# An antibody against the proline-rich loops of a DUF3088 protein

Our target is a DUF3088 domain-containing protein from the PVC group: MAARDQLFLLPPLFPDPRAGLGPYHCPECLQVEGLLAAFPFLRDRVEVRYVDFPRPRADVVALIGTENQSCPVLVFAGEPPAGFAAAGRAPSGRSFASGYAAIAAAFAAAHGTSLPHP

Our starting binder is an antibody Fv with heavy and light variable domains: VH: QVQLVQSGAEVKKPGSSVKVSCKASGYTFTTYFIHWVRQAPGQGLEWIGWILVLFGQSEYNEKFKGKATITADESTNTAYMELSSLRSEDTAVYYCARFLNSTDGGYWGQGTLVTVSS VL: DIQMTQSPSTLSASVGDRVTITCRSSQSDADDDDTEIVEWYQQKPGKAPKLLIYKTSELKSGVPARFSGSGSGTEFTLTISSLQPDDFATYYCFQLFYYEGTFGQGTKVEVK

A model of the two together, with the target as the first chain:
Amino acid sequence: MAARDQLFLLPPLFPDPRAGLGPYHCPECLQVEGLLAAFPFLRDRVEVRYVDFPRPRADVVALIGTENQSCPVLVFAGEPPAGFAAAGRAPSGRSFASGYAAIAAAFAAAHGTSLPHP
Amino acid sequence: QVQLVQSGAEVKKPGSSVKVSCKASGYTFTTYFIHWVRQAPGQGLEWIGWILVLFGQSEYNEKFKGKATITADESTNTAYMELSSLRSEDTAVYYCARFLNSTDGGYWGQGTLVTVSS
Amino acid sequence: DIQMTQSPSTLSASVGDRVTITCRSSQSDADDDDTEIVEWYQQKPGKAPKLLIYKTSELKSGVPARFSGSGSGTEFTLTISSLQPDDFATYYCFQLFYYEGTFGQGTKVEVK
Repeated sequence: MAARDQLFLLPPLFPDPRAGLGPYHCPECLQVEGLLAAFPFLRDRVEVRYVDFPRPRADVVALIGTENQSCPVLVFAGEPPAGFAAAGRAPSGRSFASGYAAIAAAFAAAHGTSLPHP
Repeated sequence: QVQLVQSGAEVKKPGSSVKVSCKASGYTFTTYFIHWVRQAPGQGLEWIGWILVLFGQSEYNEKFKGKATITADESTNTAYMELSSLRSEDTAVYYCARFLNSTDGGYWGQGTLVTVSS
Repeated sequence: DIQMTQSPSTLSASVGDRVTITCRSSQSDADDDDTEIVEWYQQKPGKAPKLLIYKTSELKSGVPARFSGSGSGTEFTLTISSLQPDDFATYYCFQLFYYEGTFGQGTKVEVK
């Protein structure tokens, strides 16, 4: 079985006692959830993984280090897709796309989805 | 008017358990965190954990994992903290509190003295 | 585990003195979060703690203006600009690091 790109998201809803009331969502993670809803086949192409809100986010840190653990993040199994120029590179050598806009562009390049409207 | 009213003092033998109640009024019980804090005689404040009823989620100070269980009953707007396997070192005043990192936070119950003696 | 270290443990002072209490956190949020959130509480014997300062520097409604809070990273201070008789009490800092809370060990401010 070929390794898939790994998409890390925060849970759709989470508490934050530092912020007070709740519940909260990560706006960019919710935008990526919207892409998964619009293009359900993405769940067959990428491994979607949920990590808890508190840092450190161990599973992300293990792949791309503490400096790159913001969610949402897409960690490529190999090289970034052709036509996608915005990849970050971790100290481990892994490439990743951080944030909704970069992930949307990576999905469009790799899977033929859509781009964010300007 | 926000109020947190705790159950009365308890005297317990070592090895037994105790369940302290904290009845809330004056606000929407399910959407605010309830924290539990203890203070042994002559000692400082010690954070035990919190509960958020909306998610059914609790978090604990590592020291109290396996010792304390925090629950709530939404139908009666009451939070509970149960301590198991009581020891003399558990003698303390136990407070419930509504921490709120905002202008209208900082409500505390009156405290419940739990005395553990043979 | 997060620890808050308060200093001094005991402080002797006279009415009118400027009093400064310091808390040091064993950890900071090294990630994208630029703000640490510290609360300061006052407690008198036999009473529940009373919130003075939240969000490191915000004065709770009804708390006298002589109280102020400051700090960032791992270092936080509570300052009483001119100590009043009502201010002899024990003071605690409190921090939530995501889901985990920790109090400092307390600072007793007593009459010189």

The site lies in the target's loops. One stretch runs L13, F14, P15, D16, P17, R18, A19, G20, L21, G22 and P23, and another supplies F53, P54, R55 and R57.

I call antibody residues heavy or light, and number them sequentially along each chain. Every structure and outcome here is computed, with no affinity measured. Each mutant is built on and compared with the baseline, our best design so far.

## The light-chain loops and their heavy-chain neighbours

We begin with light Y98->E. The tyrosine, in CDR-L3, lies against target R18, F53, P54 and R55. The mutant comes out far behind in the prediction, with no reliable placement on the target. Glutamate might seem a natural partner for two arginines, but charge apparently cannot stand in for the broad ring.

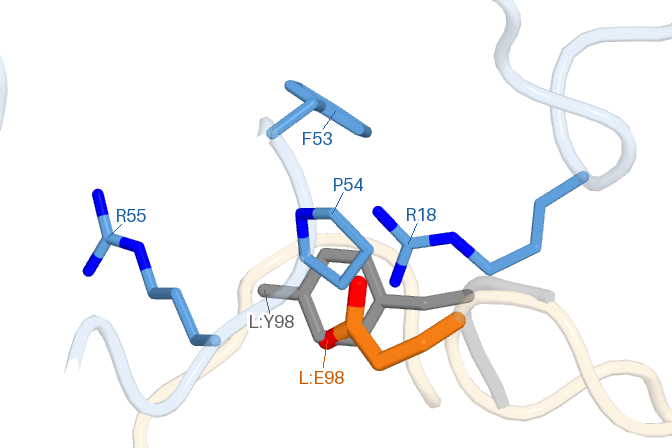
Light Y98->E beside target R18, F53, P54 and R55, with the old side chain gray, the new one orange and the target blue. Dashes in these pictures mark polar contacts in a single prediction; a bond that most other predictions lack is treated as absent in the text.

Next, light Y98->G removes that same side chain, while heavy L52->I alters a CDR-H2 contact with target P15. The modelled interaction gets weaker. The isoleucine has no consistent partner, the glycine only grazes target P17 and P54, and light Y99 loses target F53. Lost packing probably outweighs a new backbone hydrogen bond from light T35 to target R18.

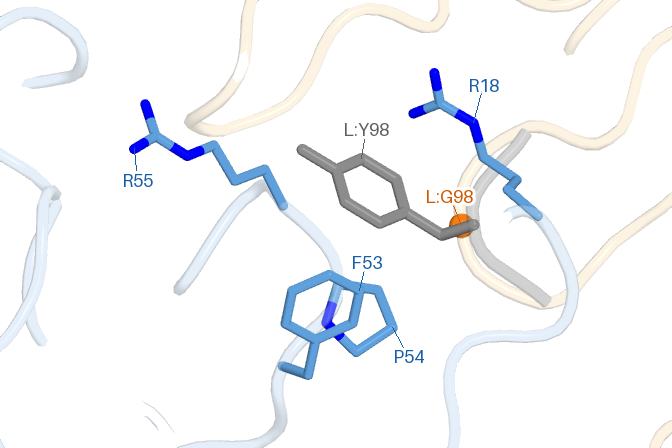
Light Y98->G beside target R18, F53, P54 and R55.

Now take light D31->G with light Y99->L. The aspartate forms a salt bridge with target R55. The tyrosine touches target P15, P17, F53 and P54, and hydrogen-bonds to the P15 backbone. This pair is far inferior by the score. No dependable pose emerges; neither new side chain can make the old polar bond, so either could be responsible.

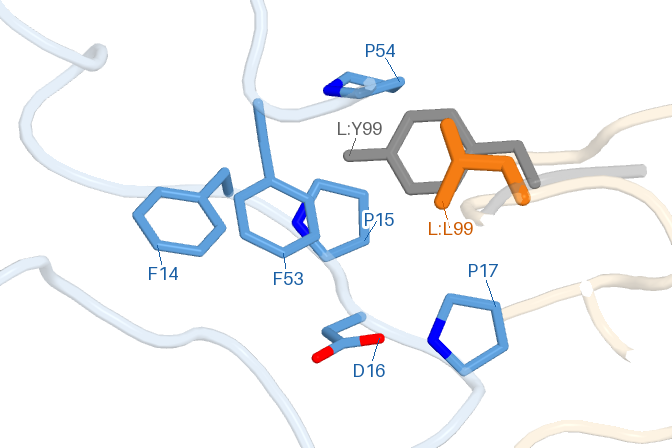
Light Y99->L with target F14 through P17, F53 and P54.

Suppose we combine light Y99->F with heavy W50->S and heavy N101->D. The tyrosine bonds to target P15, the tryptophan rests on P17, and the asparagine bonds to the R18 backbone. The combination is predicted to diminish binding sharply, and its pose is uncertain. Losing a hydroxyl, losing a large ring and adding a charge could each contribute.

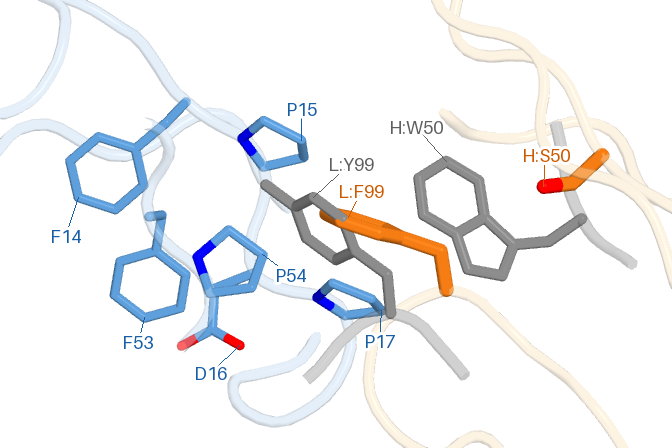
Light Y99->F and heavy W50->S around target P15, P17, F53 and P54.

What about light Y98->S alone, at the contact with target R18 and F53 through R55? It falls far behind in the prediction, without a trustworthy pose. Serine retains a hydroxyl, which suggests that tyrosine's value here lies in its ring and reach.

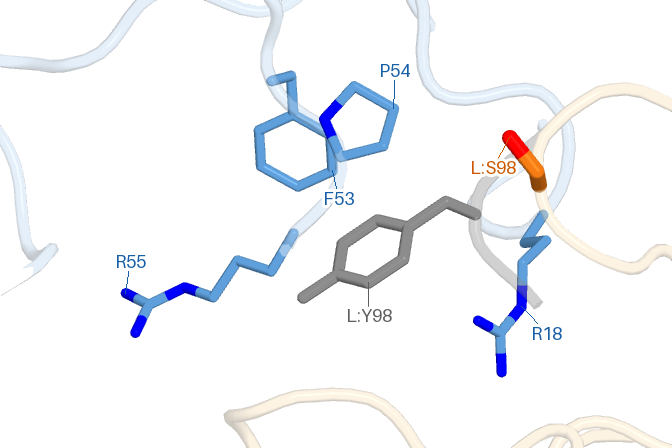
Light Y98->S beside target R18, F53, P54 and R55.

Light Y98->T and light Y99->F now change both tyrosines over target F53 and P54, while heavy L52->W enlarges a contact with target P15. The modelled interaction gets much weaker, leaving no credible arrangement to inspect. Losing the ring at light 98 is a plausible cause, although the other replacements may add to it.

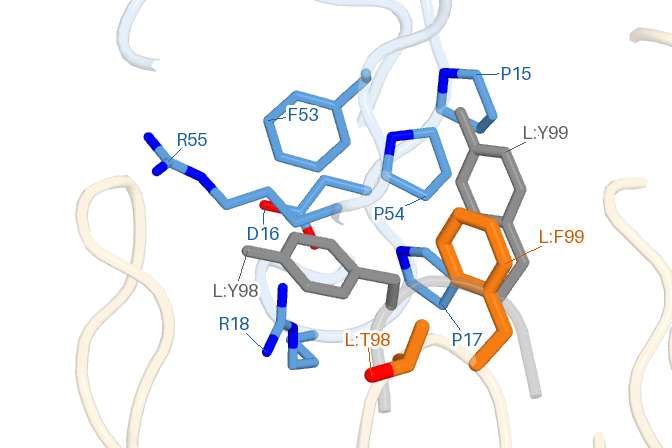
Light Y99->F and Y98->T with target P15 through R18 and F53 through R55.

## Around target P15, G22 and R55

Still working from the starting design, we make heavy Q57->Y, where the CDR-H2 glutamine touches target P15. The mutant comes out ahead in the prediction and becomes the baseline. Tyrosine keeps that contact and hydrogen-bonds to the target L13 backbone, so it plausibly offers both a face for proline and a well-placed polar tip.

Its neighbours adjust too: heavy F33, W50 and L52 gain target L21, P15 and G22, respectively, while heavy F55 lets go of target F14 and P15.

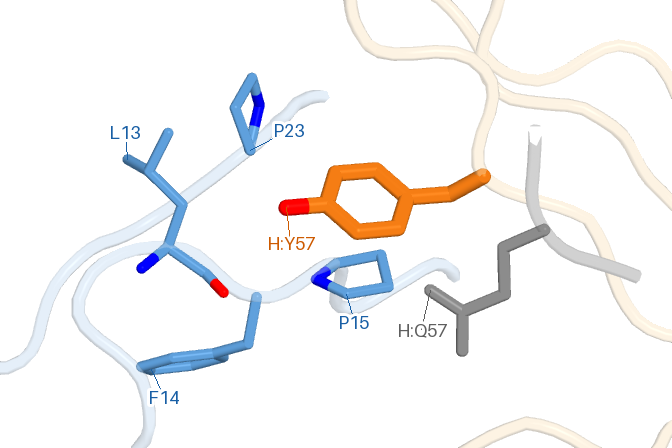
Heavy Q57->Y near target L13, F14, P15 and P23.

To this we add heavy T31->R, light F97->D and light Y98->W. The threonine shares a backbone hydrogen bond with target G22, the phenylalanine brushes R55, and the tyrosine covers R18 and F53 through R55. The result is superior by the score, and we carry all three forward.

The arginine retains the backbone bond and adds another to the target G22 backbone. Tryptophan keeps tyrosine's partners, the new aspartate has no lasting contact, and light D32 loses a salt bridge to target R18. The larger ring or the added bond may explain the gain, but we cannot separate them.

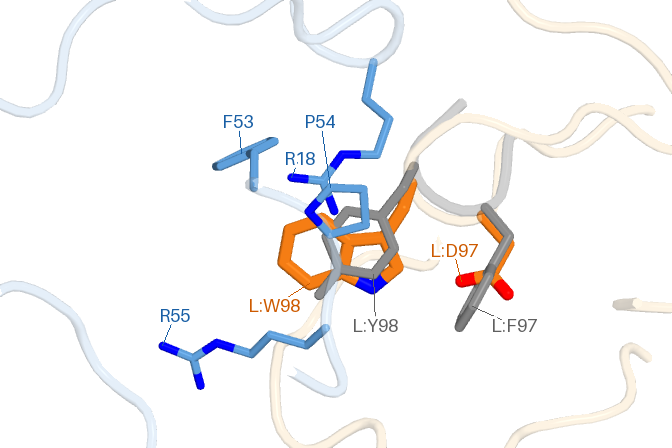
Light Y98->W and F97->D beside target R18, F53, P54 and R55.

Consider heavy F33->G with light W98->D. The CDR-H1 phenylalanine spans target P15, D16, P17, G20 and L21, and the tryptophan covers the patch we just saw. This is predicted to diminish binding greatly. The antibody finds no convincing placement, perhaps because two broad packing surfaces vanish together.

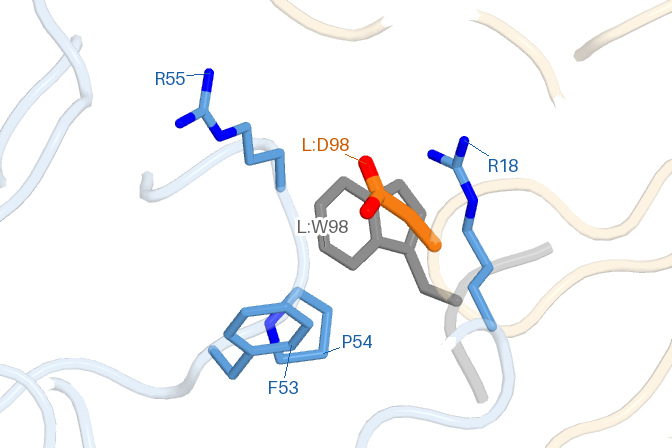
Light W98->D beside target R18, F53, P54 and R55.

Heavy L100->W changes a CDR-H3 residue that skims target A19 and G20, and its companion, light D32->N, changes one that forms a salt bridge with target R55. The prediction is about level, so the baseline stays. Tryptophan merely grazes target G20 and asparagine grazes R55, while heavy S102 gains a backbone bond with target A19. The salt bridge may be dispensable, or its loss may be offset.

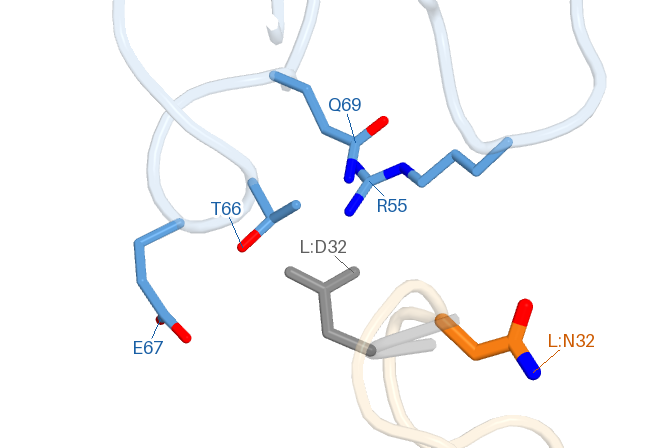
Light D32->N with target R55, T66, E67 and Q69.

## CDR-H2 and the target's prolines

Now come heavy L52->F and heavy F55->M. In the baseline, the leucine touches target G22 and P23, and the phenylalanine touches L13 and P23. The pair is predicted to boost binding, and both join the baseline.

Heavy F52 reaches target P15 as well as G22 and P23, while heavy M55 lies along target L13, F14 and P15. Heavy Y57 loses its bond to target L13. My reading is that a ring between prolines and a flexible neighbour together fit this nonpolar surface better.

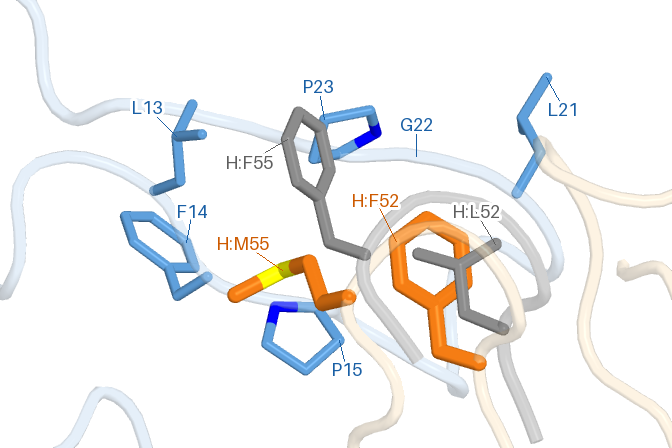
Heavy L52->F and F55->M with target L13 through P15 and L21 through P23.

Heavy W50->F and light W98->L replace two tryptophans, the first on target P15 and P17, the second on R18 and F53 through R55. The mutant is inferior by the score. Phenylalanine holds only target P17, leucine loses R55, and light Y99 loses its bond to target P15. The smaller side chains seem to cover too little, despite new backbone bonds to target A19 and G20.

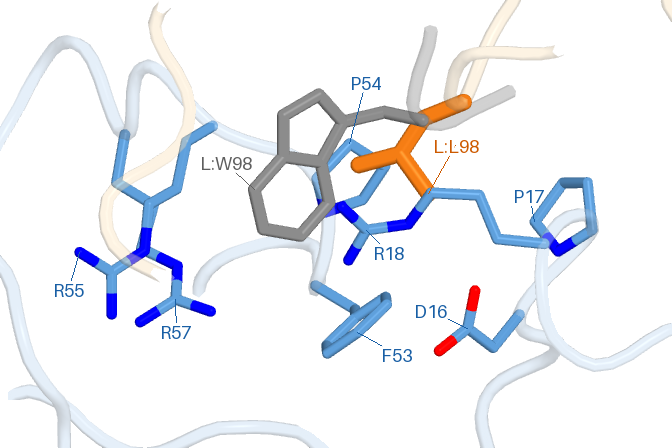
Light W98->L with target D16 through R18, F53 through R55, and R57.

## CDR-H1 and CDR-H3 around target G20

Here we have heavy F99->Y, heavy L100->Q and light I37->V. The phenylalanine brushes target G20, the leucine now rests on G20 and L21, and the isoleucine meets R18. The modelled interaction is essentially unchanged, and we keep the baseline.

Tyrosine and glutamine only skim target P17 and L21, respectively, and valine has no regular partner. Heavy N101 gains a bond to the target R18 backbone as heavy R31 loses its backbone-to-backbone bond with G22. These shifts may be minor, or may cancel.

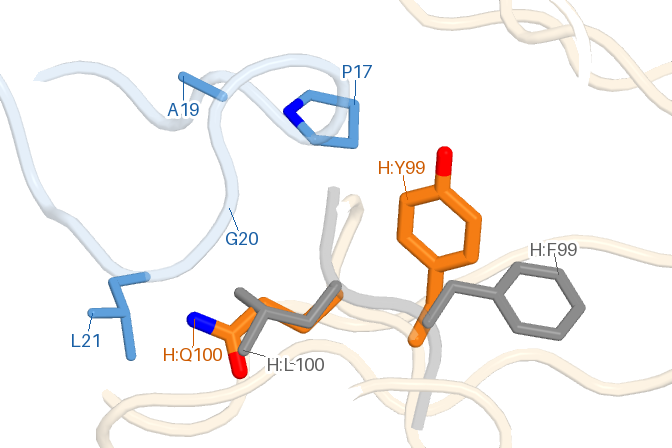
Heavy L100->Q and F99->Y near target P17, A19, G20 and L21.

Next are heavy F33->G and heavy L100->D. Both old residues touch target G20 and L21, and the phenylalanine also covers P15 through P17. The mutant comes out far behind in the prediction. Both new residues make only glancing contact, and light Y99 loses its hold on target P15. I suspect the missing ring, though the added charge could also matter.

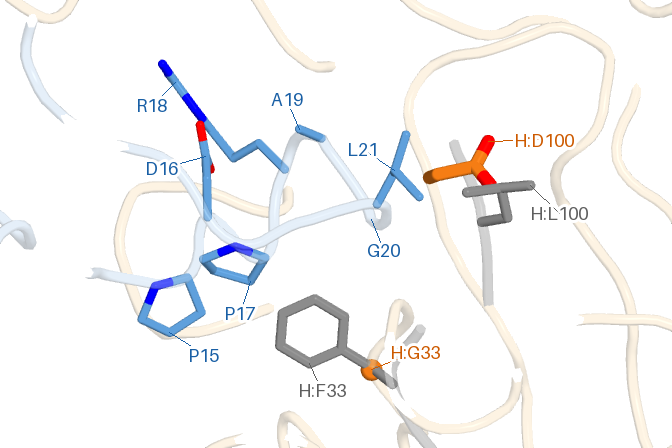
Heavy F33->G and L100->D along target P15 through L21.

Now combine heavy F33->L, heavy F52->M and light W98->D. The heavy-chain rings share target P15 and extend toward L21 and P23, while the tryptophan covers R18 and F53 through R55. The modelled interaction gets far weaker.

Leucine and methionine preserve most of the old contacts, but aspartate only brushes target P54, R55 and P56, and heavy M55 loses target F14 and P15. A new salt bridge from light D97 to target R18 does not rescue it. Ring loss at light 98 is again a likely contributor.

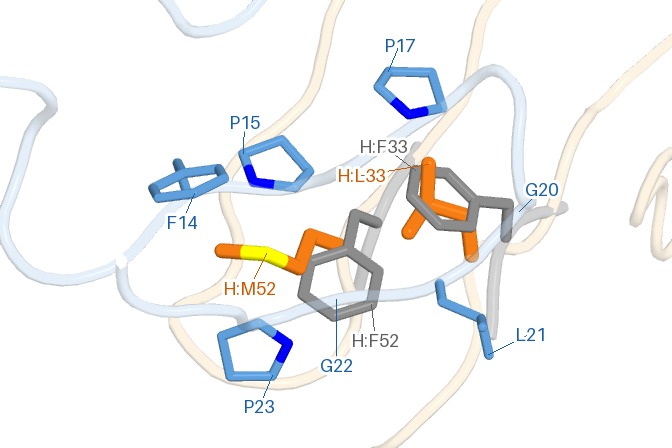
Heavy F33->L and F52->M with target F14, P15, P17 and G20 through P23.

Heavy L100->M alone changes the leucine lying on target G20 and L21. It roughly ties by the score, and the baseline stands. Methionine makes only faint contact with target G20, suggesting that packing at this position contributes little.

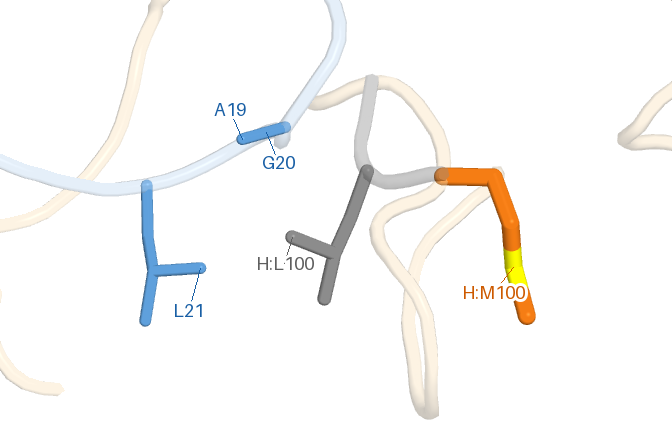
Heavy L100->M beside target A19, G20 and L21.

## The interface as a whole

The best design carries heavy T31->R, L52->F, F55->M and Q57->Y, with light F97->D and Y98->W. It comes out far ahead of the start in the prediction, with moderate confidence in its modelled interface.

Here is its sequence: VH: QVQLVQSGAEVKKPGSSVKVSCKASGYTFTRYFIHWVRQAPGQGLEWIGWIFVLMGYSEYNEKFKGKATITADESTNTAYMELSSLRSEDTAVYYCARFLNSTDGGYWGQGTLVTVSS VL: DIQMTQSPSTLSASVGDRVTITCRSSQSDADDDDTEIVEWYQQKPGKAPKLLIYKTSELKSGVPARFSGSGSGTEFTLTISSLQPDDFATYYCFQLDWYEGTFGQGTKVEVK

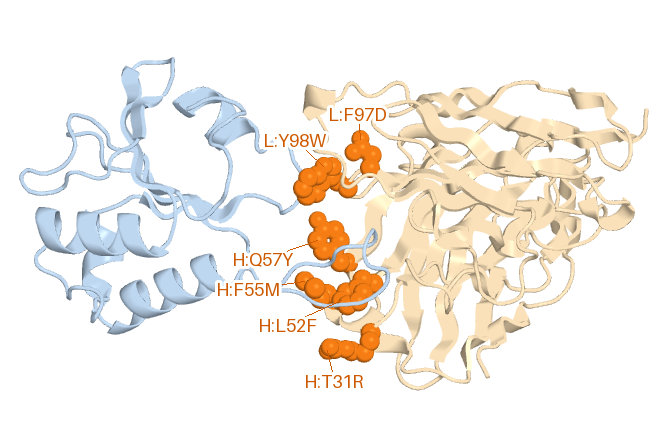
The whole final complex, with the target pale blue, the binder pale orange and side chains that differ from the start as orange spheres.

So what does this target want? The predictions favor broad aromatic surfaces against its prolines. Light 98 suits tyrosine or tryptophan across target R18 and F53 through R55. Around target P15 and P17, they favor keeping heavy F33, heavy W50 and light Y99 with its backbone hydrogen bond, although those positions change only in combinations.

Tyrosine at heavy 57 is the one gain shown in isolation. Phenylalanine at heavy 52 and flexible methionine at heavy 55 are favored as a pair, and arginine at heavy 31, bonding to target G22, as part of a trio. Heavy 100 appears tolerant of sizeable neutral side chains.

The predictions argue against trading the central rings for small or acidic residues. Even beside the target's arginines, they favor keeping the ring at light 98.